# Side-chain swaps in a minibinder against a response regulatory domain

The target was a response regulatory domain-containing protein from Planctomycetota.

Target sequence: MSESLDSSYSATIPDCPDPVEQATILAIDDDPDISRTIELRFRQYNVEVLQAFHGMHGFALAAEKNPDVIITDLRMPQGEGDYVVECLKRNSQTSHIPIIVLTGRRDDHLRRRLRNLGIDEYLTKPVAFDDLREAVGRYVDLREKANDD

Starting minibinder sequence: SEEEQEERDFERFFSELMGLVADYQRRKAETGSPARHEELFEEFLRSFPRLFARFQREKAARRAQ

Co-folded model of the target and the binder:
């Protein structure tokens, strides 16, 4: 009597000979200095940073490029930021993408809305880069680039 | 209530936004031209401000009542 139910269903393991997988970060902020600072600070890591300067641009880039994580400011012209986050989470094509919200506001109603939409990562400005890096690092593998590449 | 009306306004806005996304994706799939894809993406980007402005006007009109 044998019970070998080894369903070695296995293993179309792709044998990629050592790809350096480059994660993509989407930064959405209407202040180009903030967006550029984020890009520059993450440049030391093996990541690509896409920059969007308003919520609709960010939504479109998220749908088009499918980034691994989104960093977004909620304070954008005409109140657009709040709605962009909700749209990203309701759109099945982007709802899986982690969102880190940067905000200068204490707004219990907004925090409750974001939590109900599944946003667990929000940081109050001013944000130390180490805190932002740690938050991003929960979702992507932040590997430092080789020297002077 | 005002909360219920705001949710209905957002649901209508979101439904229309997803219509724009679907239209863009369909038109992009109908052509393989990179230049045409860029035109379609720019057209898509221009559609959002018009839709969002209408949504905001409708909210403002209700608050004036």
């Amino acid at each position: 009597m044998s019970e070998s139910l080894d369903s070695s269903y296995s293993a179309t393991i792709p044998d990629c000979p050592d790809p350096v997988e480059q994660a993509t970060i989407l930064a959405i902020d209407d202040d180009p200095d903030i967006s550029r600072t984020i890009e520059l600070r993450f440049r030391q890591y093996n990541v690509e940073v896409l920059q969007a300067f308003h919520g609709m641009h960010g939504f479109a880039l998220a749908a088009e490029k499918n980034p691994d994580v989104i960093i977004t400011d909620l304070r954008m012209p005409q109140g657009e930021g709040d709605y962009v986050v909700e749209c990203l989470k309701r759109n099945s094509q982007t709802s899986h993408i982690p969102i880190i919200v940067l905000t200068g506001r204490r707004d219990d109603h907004l925090r409750r809305r974001l939590r109900n939409l599944g946003i667990d990562e929000y940081l109050t400005k001013p944000v130390a880069f180490d805190d932002l890096r740690e938050a991003v690092g929960r979702y992507v593998d932040l590997r430092e680039k080789a020297n002077d590449d | 209530s005002e909360e219920e009306q705001e949710e209905r306004d957002f649901e209508r806005f979101f439904s229309e936004l997803m219509g724009l996304v679907a239209d863009y994706q369909r038109r992009k799939a109908e052509t393989g031209s990179p230049a045409r894809h860029e035109e379609l993406f720019e057209e898509f980007l221009r559609s959002f401000p018009r839709l969002f402005a209408r949504f905001q006007r409708e909210k403002a009109a209700r608050r004036a009542q």

Nothing was measured in the laboratory: every structure and outcome here is a computational prediction.

## Round 1: F14L

The first swap, F14L, replaced a ring on the binder's first helix that lay against target C87, R90 and N91. The variant was predicted to perform far worse than the starting design. No reliable bound arrangement emerged, suggesting that leucine's smaller, branched side chain could not substitute for a flat aromatic face. The starting sequence remained the working design.

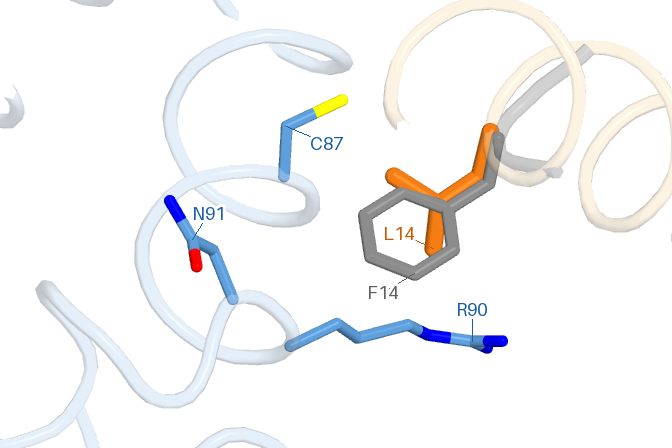
F14L overlaid on the earlier pose, with the old side chain gray, the new one orange, and target C87, R90 and N91 blue. Only one of the repeated predictions is pictured each time, with dashes for its possible hydrogen bonds; the text goes by what most predictions agree on, which may be fewer bonds.

## Round 2: K28Y/F52L

K28Y/F52L altered a lysine paired with target E64 and a second-helix ring resting on target Q78, E80 and Y83. After these swaps, the binder was expected to bind much more loosely. Its position on the target became uncertain. Removal of the salt bridge, the ring or both could have been responsible.

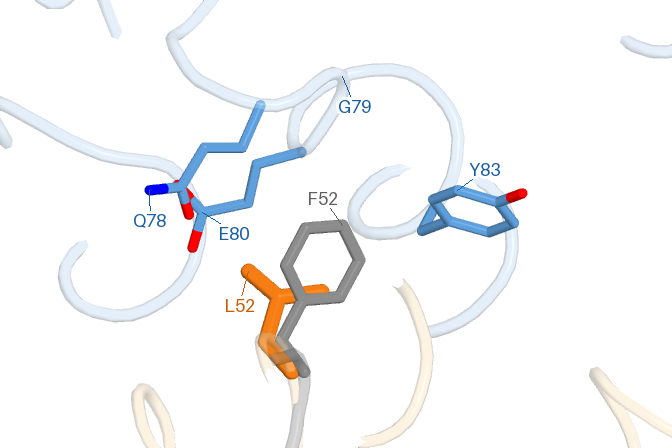
F52L overlaid on the earlier pose, beside target Q78, G79, E80 and Y83.

## Round 3: F14M

F14M put a flexible, sulfur-containing chain in place of the ring covering target C87, R90 and N91. In the prediction, this binder fell far short of the working design and had no dependable placement. Since leucine and methionine are both nonpolar, hydrophobicity alone seemed insufficient here.

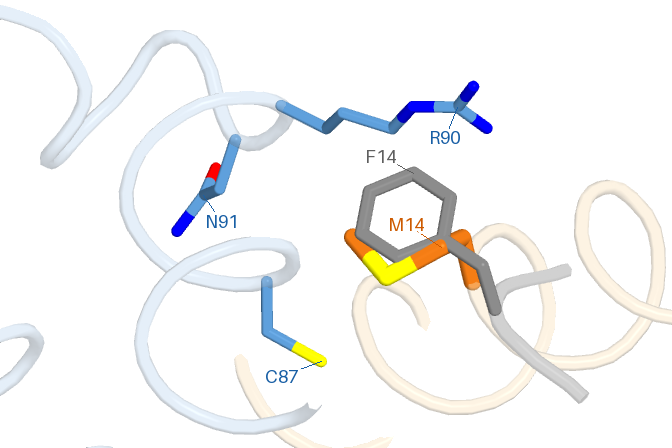
F14M beside target C87, R90 and N91.

## Round 4: F10M/E11A

F10M/E11A changed two first-helix neighbours: F10 contacted target Y83, E86, C87 and R90, while E11 formed a salt bridge with that same arginine. The pair appeared highly detrimental to predicted binding, leaving the new contacts unresolved. Loss of the broadly contacting ring was a plausible cause, although its effect could not be separated from loss of the charge.

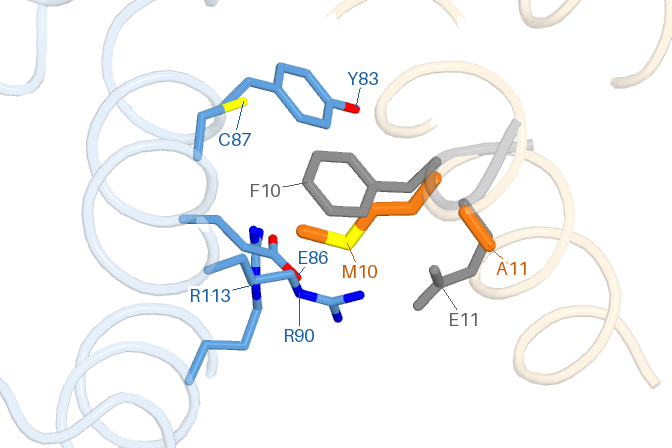
F10M/E11A overlaid on the earlier pose, near target Y83, E86, C87 and R90.

## Round 5: V21L/Q56A

V21L/Q56A enlarged a valine touching target F59 and shortened a glutamine hydrogen-bonded to the backbone of target Q78. For modelled binding, the combination was beneficial, and it became the working design. Binder L21 reached target A63, while A56 made no persistent contact. The longer leucine may have filled the space beside the target helix better, but neither swap was tested alone.

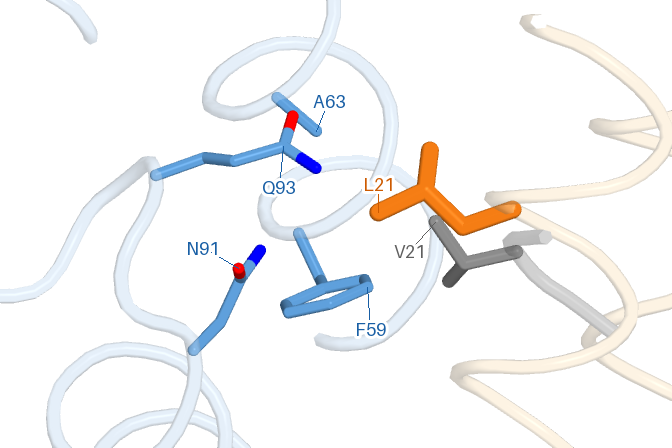
V21L among target F59, A63, N91 and Q93.

## Round 6: L21F/F41R

L21F/F41R replaced the leucine against target A63 and a second-helix ring against target A60, L61 and E64. The variant was computed to perform far worse than the working design. Binder F21 met target F59, A60 and A63, and R41 paired with target E64, but binder L17 and F44 lost their respective contacts with F59 and A60. Either swap might have disturbed the surrounding nonpolar packing.

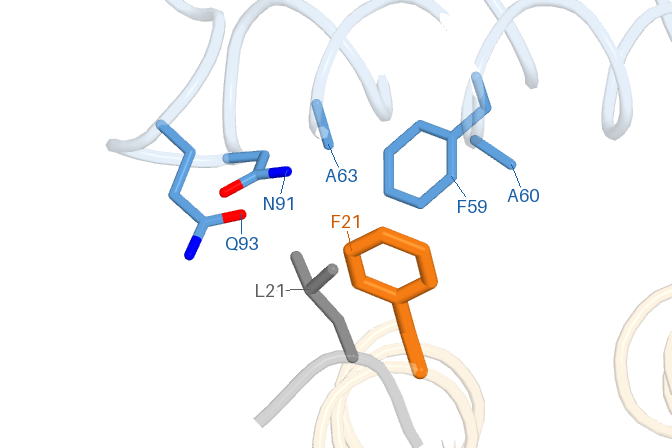
L21F near target F59, A60 and A63.

## Round 7: F10E

F10E introduced an acid where the binder's ring had met target Y83, E86, C87 and R90. Afterwards, predicted binding was much looser, and no convincing complex formed. Glutamate probably sacrificed a broad packing surface while bringing negative charge close to target E86.

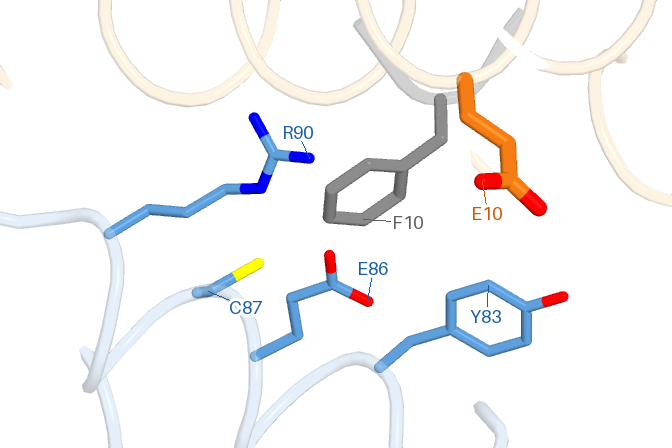
F10E beside target Y83, E86, C87 and R90.

## Round 8: F48L

F48L reduced a second-helix side chain lying against target M56 and F59. This binder was predicted to outbind the working design by a wide margin, and the swap was carried forward. L48 retained contact with target M56, and binder F52 gained packing against target Q78. The smaller residue may have let the helix settle more comfortably while keeping the methionine covered.

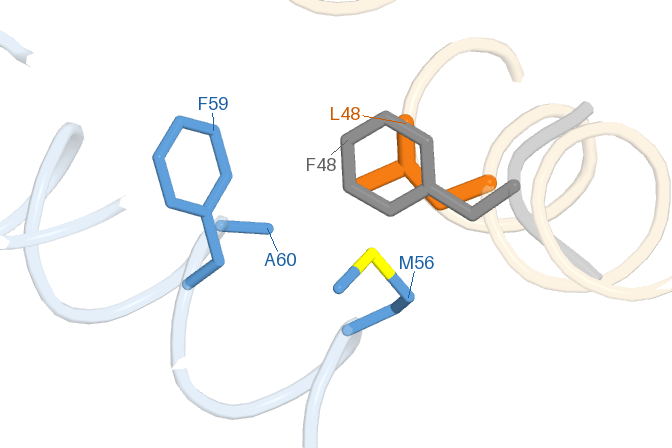
F48L beside target M56, F59 and A60.

## Round 9: F44V

F44V exchanged the second-helix ring over target A60 for a short, branched side chain. The swap appeared detrimental to computed binding. Valine only grazed A60, binder L21 lost target A63, and binder Q25 lost its hydrogen bond to target Q93. Valine's short reach or low helix propensity may have shifted both binder helices.

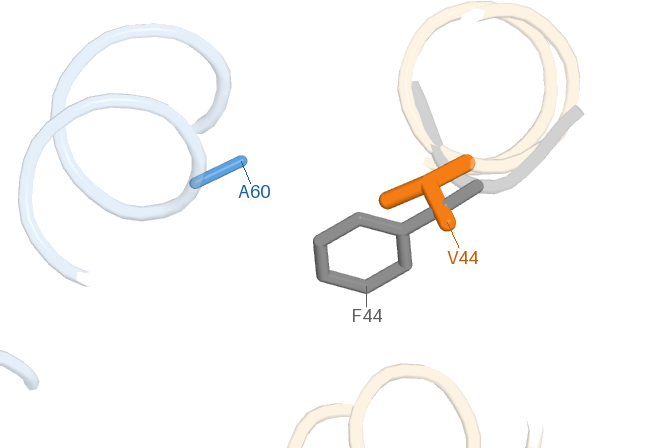
F44V beside target A60.

## Round 10: E11R

E11R reversed the charge of the binder glutamate paired with target R90. For predicted binding, the swap was roughly neutral, and it was not kept. The new arginine sat near R90, replacing a salt bridge with neighbouring positive charges. The bridge therefore seemed to contribute little, perhaps because water screened the charges.

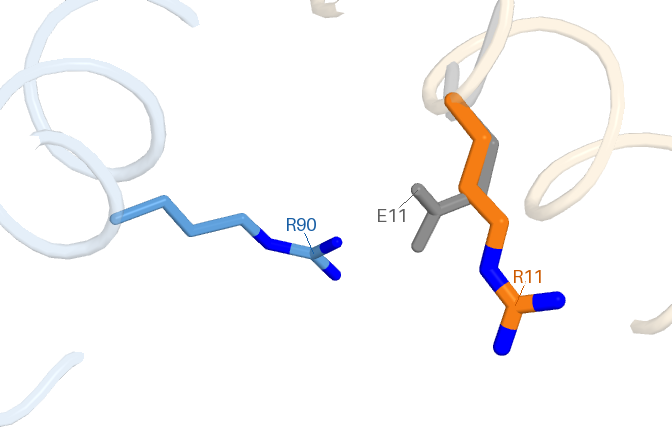
E11R beside target R90.

## Round 11: F41R

F41R, now alone, replaced the ring spanning target A60, L61 and E64. The variant performed worse than the working design in the prediction. Arginine again paired with E64, but the ring's packing disappeared, and binder L45 lost contact with target H57. The salt bridge apparently could not repay the lost nonpolar coverage.

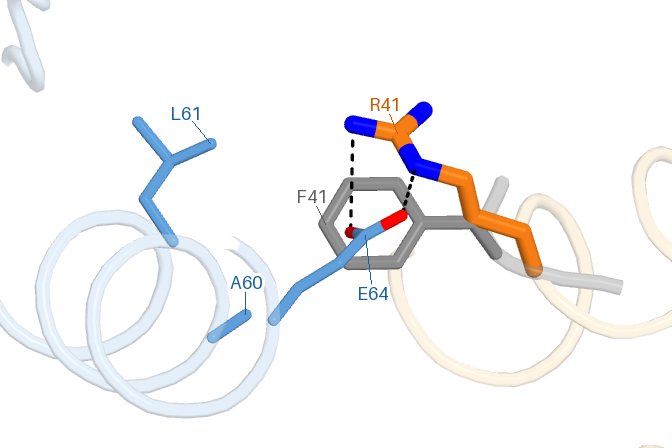
F41R beside target A60, L61 and E64.

## Round 12: F44H

F44H substituted a smaller, more polar ring for the one on target A60. The binder was expected to bind about as before, and the working design kept F44. Histidine scarcely reached A60, but binder L17 gained target M56, while target H57 gained packing from binder P49 and a hydrogen bond from the L45 backbone. These adjustments may have supplied compensation that valine did not.

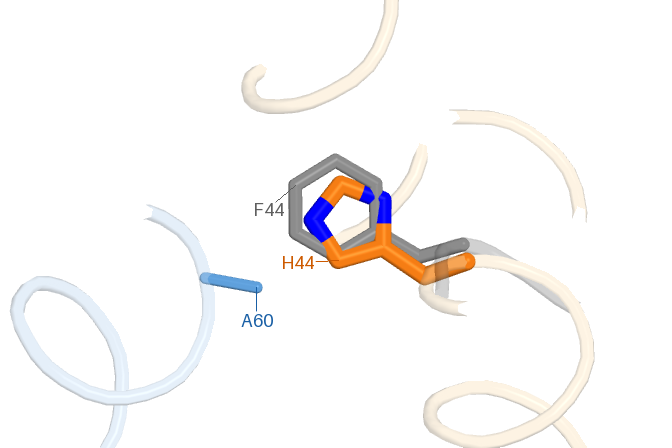
F44H beside target A60.

## Round 13: L21Y

L21Y placed a hydroxyl-bearing ring where leucine touched target F59 and A63. This binder was predicted to underperform the working design. Tyrosine lay against A63 and hydrogen-bonded to its backbone and to target E64, but no longer contacted F59. Binder Q25 also lost its bond to target Q93. The new polar contacts seemed worth less than leucine's fit.

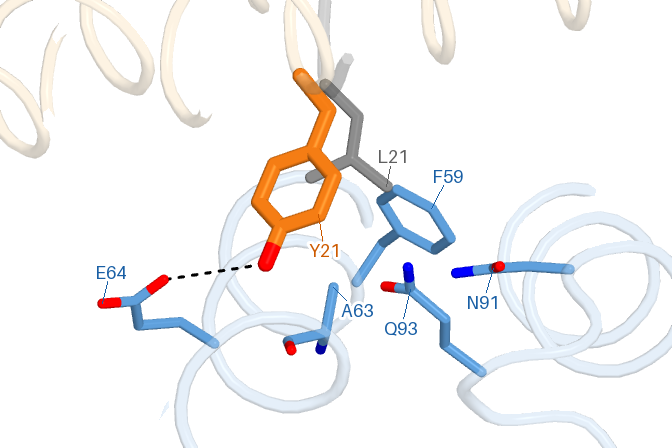
L21Y among target F59, A63, E64 and Q93.

## Round 14: L21K/F55Y

L21K/F55Y put a charge at the position facing target F59 and A63 and added a hydroxyl to the ring on target Y83. Together they appeared strongly detrimental to modelled binding. K21 hydrogen-bonded to target Q93, and Y55 stayed on Y83. Packing elsewhere was redistributed: binder F52, for example, gained target V84 but lost Q78, and binder F10 and F13 lost target Y83 and M56, respectively. Lysine at a nonpolar site was the likelier cause, though it was not isolated.

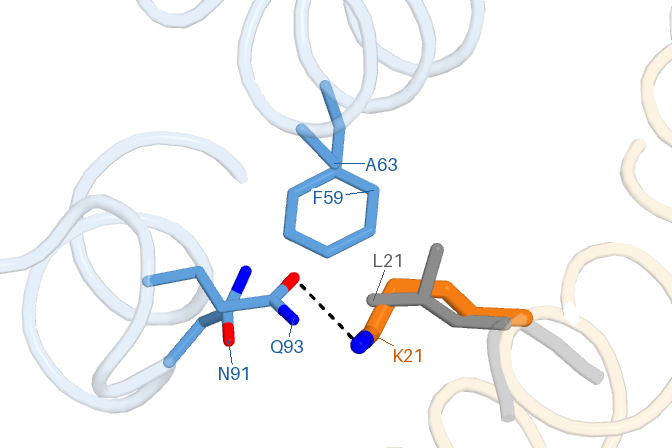
L21K among target F59, A63, N91 and Q93.

## Round 15: P49E

P49E replaced a second-helix proline that only brushed target H54. For computed binding, the swap was beneficial, and it entered the working design. Glutamate rested against H54 and hydrogen-bonded to it. Binder L17, L48 and K59 also gained packing with target M56, A60 and Y83, respectively. Because proline interrupts helical hydrogen bonding, its removal may have improved the seating of the whole helix.

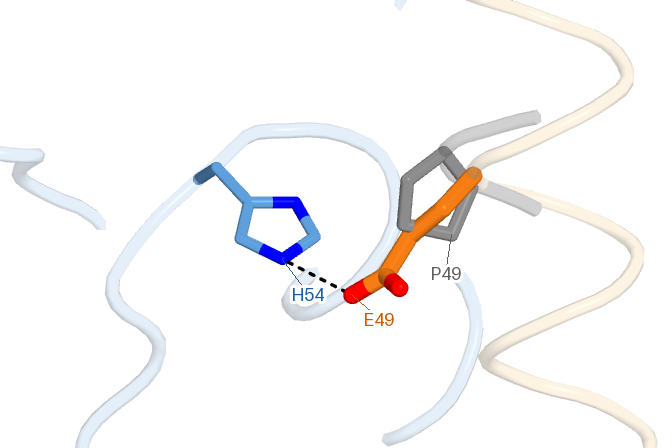
P49E beside target H54.

## Round 16: E49N

E49N exchanged the glutamate bonded to target H54 for a shorter, uncharged amide. After the swap, predicted binding was about the same, and E49 was retained. Asparagine made only glancing contact with target H54 and M56. The preceding gain thus probably owed more to removing proline than to the hydrogen bond or charge.

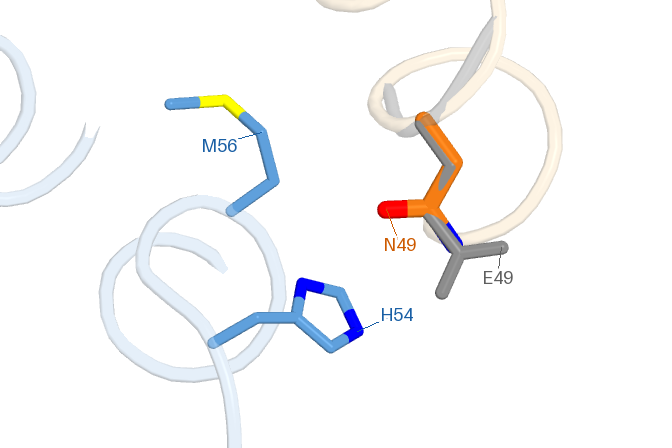
E49N beside target H54 and M56.

## Round 17: F14Y

F14Y added a hydroxyl to the binder ring on target C87 and R90. This binder was predicted to roughly match the working design, which stayed unchanged. Tyrosine preserved both contacts and hydrogen-bonded to the backbone of target R90 and N91, while binder K59 lost its packing against target Y83. Set beside leucine and methionine, it pointed to the aromatic ring as the important feature.

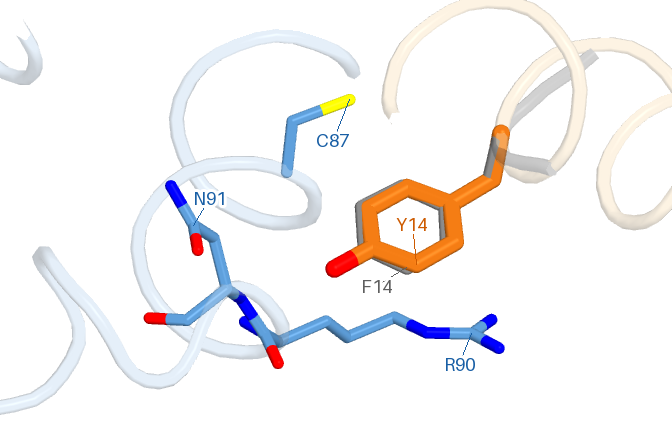
F14Y beside target C87, R90 and N91.

## Round 18: L17F/L48E

L17F/L48E changed two binder leucines, the first touching target M56 and F59 and the second target M56 and A60. The pair appeared severely detrimental to predicted binding, and the binder could not be placed reliably. Burying a charge near M56, crowding from the new ring, or both could have explained the result.

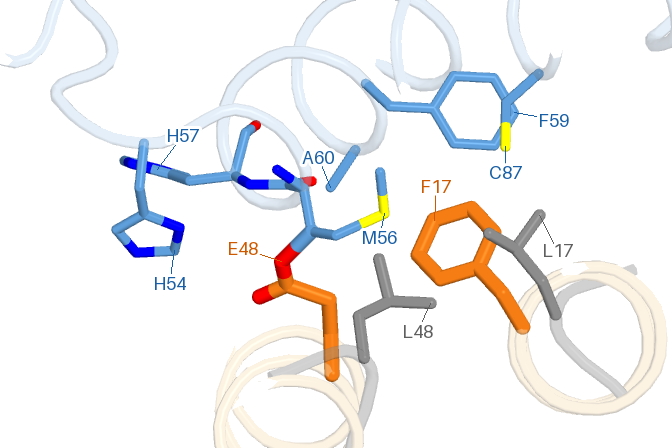
L17F/L48E near target M56, F59, A60 and C87.

## Round 19: E11D

E11D shortened the acidic side chain paired with target R90. For modelled binding, it was essentially neutral and was not adopted. Aspartate kept the salt bridge, and binder F14 gained contact with target N91. As with arginine, the result suggested a tolerant position.

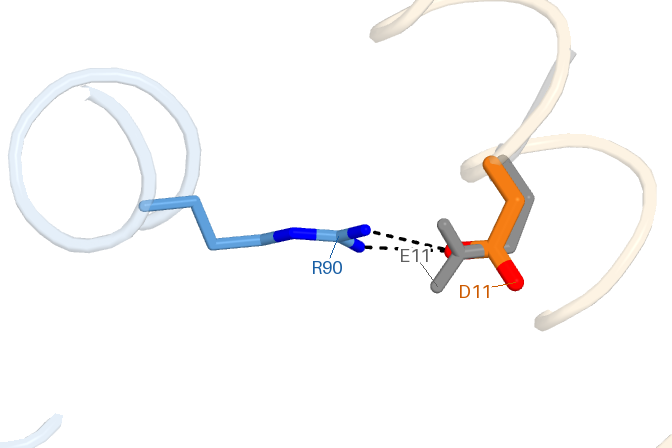
E11D beside target R90.

## The final design and the target's preferences

The best design carried V21L/F48L/P49E/Q56A and was predicted to bind far better than the start, with a confidently modelled interface.

Final sequence: SEEEQEERDFERFFSELMGLLADYQRRKAETGSPARHEELFEEFLRSLERLFARFAREKAARRAQ

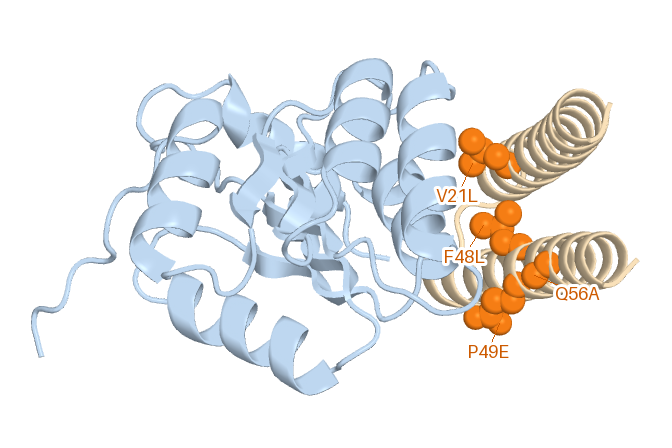
The final complex, with the target pale blue, the binder pale orange, and side chains differing from the start shown as orange spheres.

The predictions favored aromatic rings against the target helix running through Y83, C87 and R90. Binder position 14 accepted phenylalanine or tyrosine but not leucine or methionine, and position 10 fared best as phenylalanine. Binder F52 and F55 also covered target Y83, although neither was varied alone.

Against the target's nonpolar M56, F59, A60 and A63, the favored design placed leucines at binder positions 17, 21 and 48, with the clearest evidence for leucine over phenylalanine at 48. Position 41 preferred phenylalanine to arginine, and position 44 preferred a ring, phenylalanine or histidine, to valine. At position 49, glutamate and asparagine served similarly in place of proline, while position 11 tolerated either charge.

Overall, the predictions favored well-fitted nonpolar packing over extra polar bonds. They argued against removing the rings at binder positions 10 and 14, placing tyrosine at 21, leaving proline at 49, or trading nonpolar contacts for charged ones.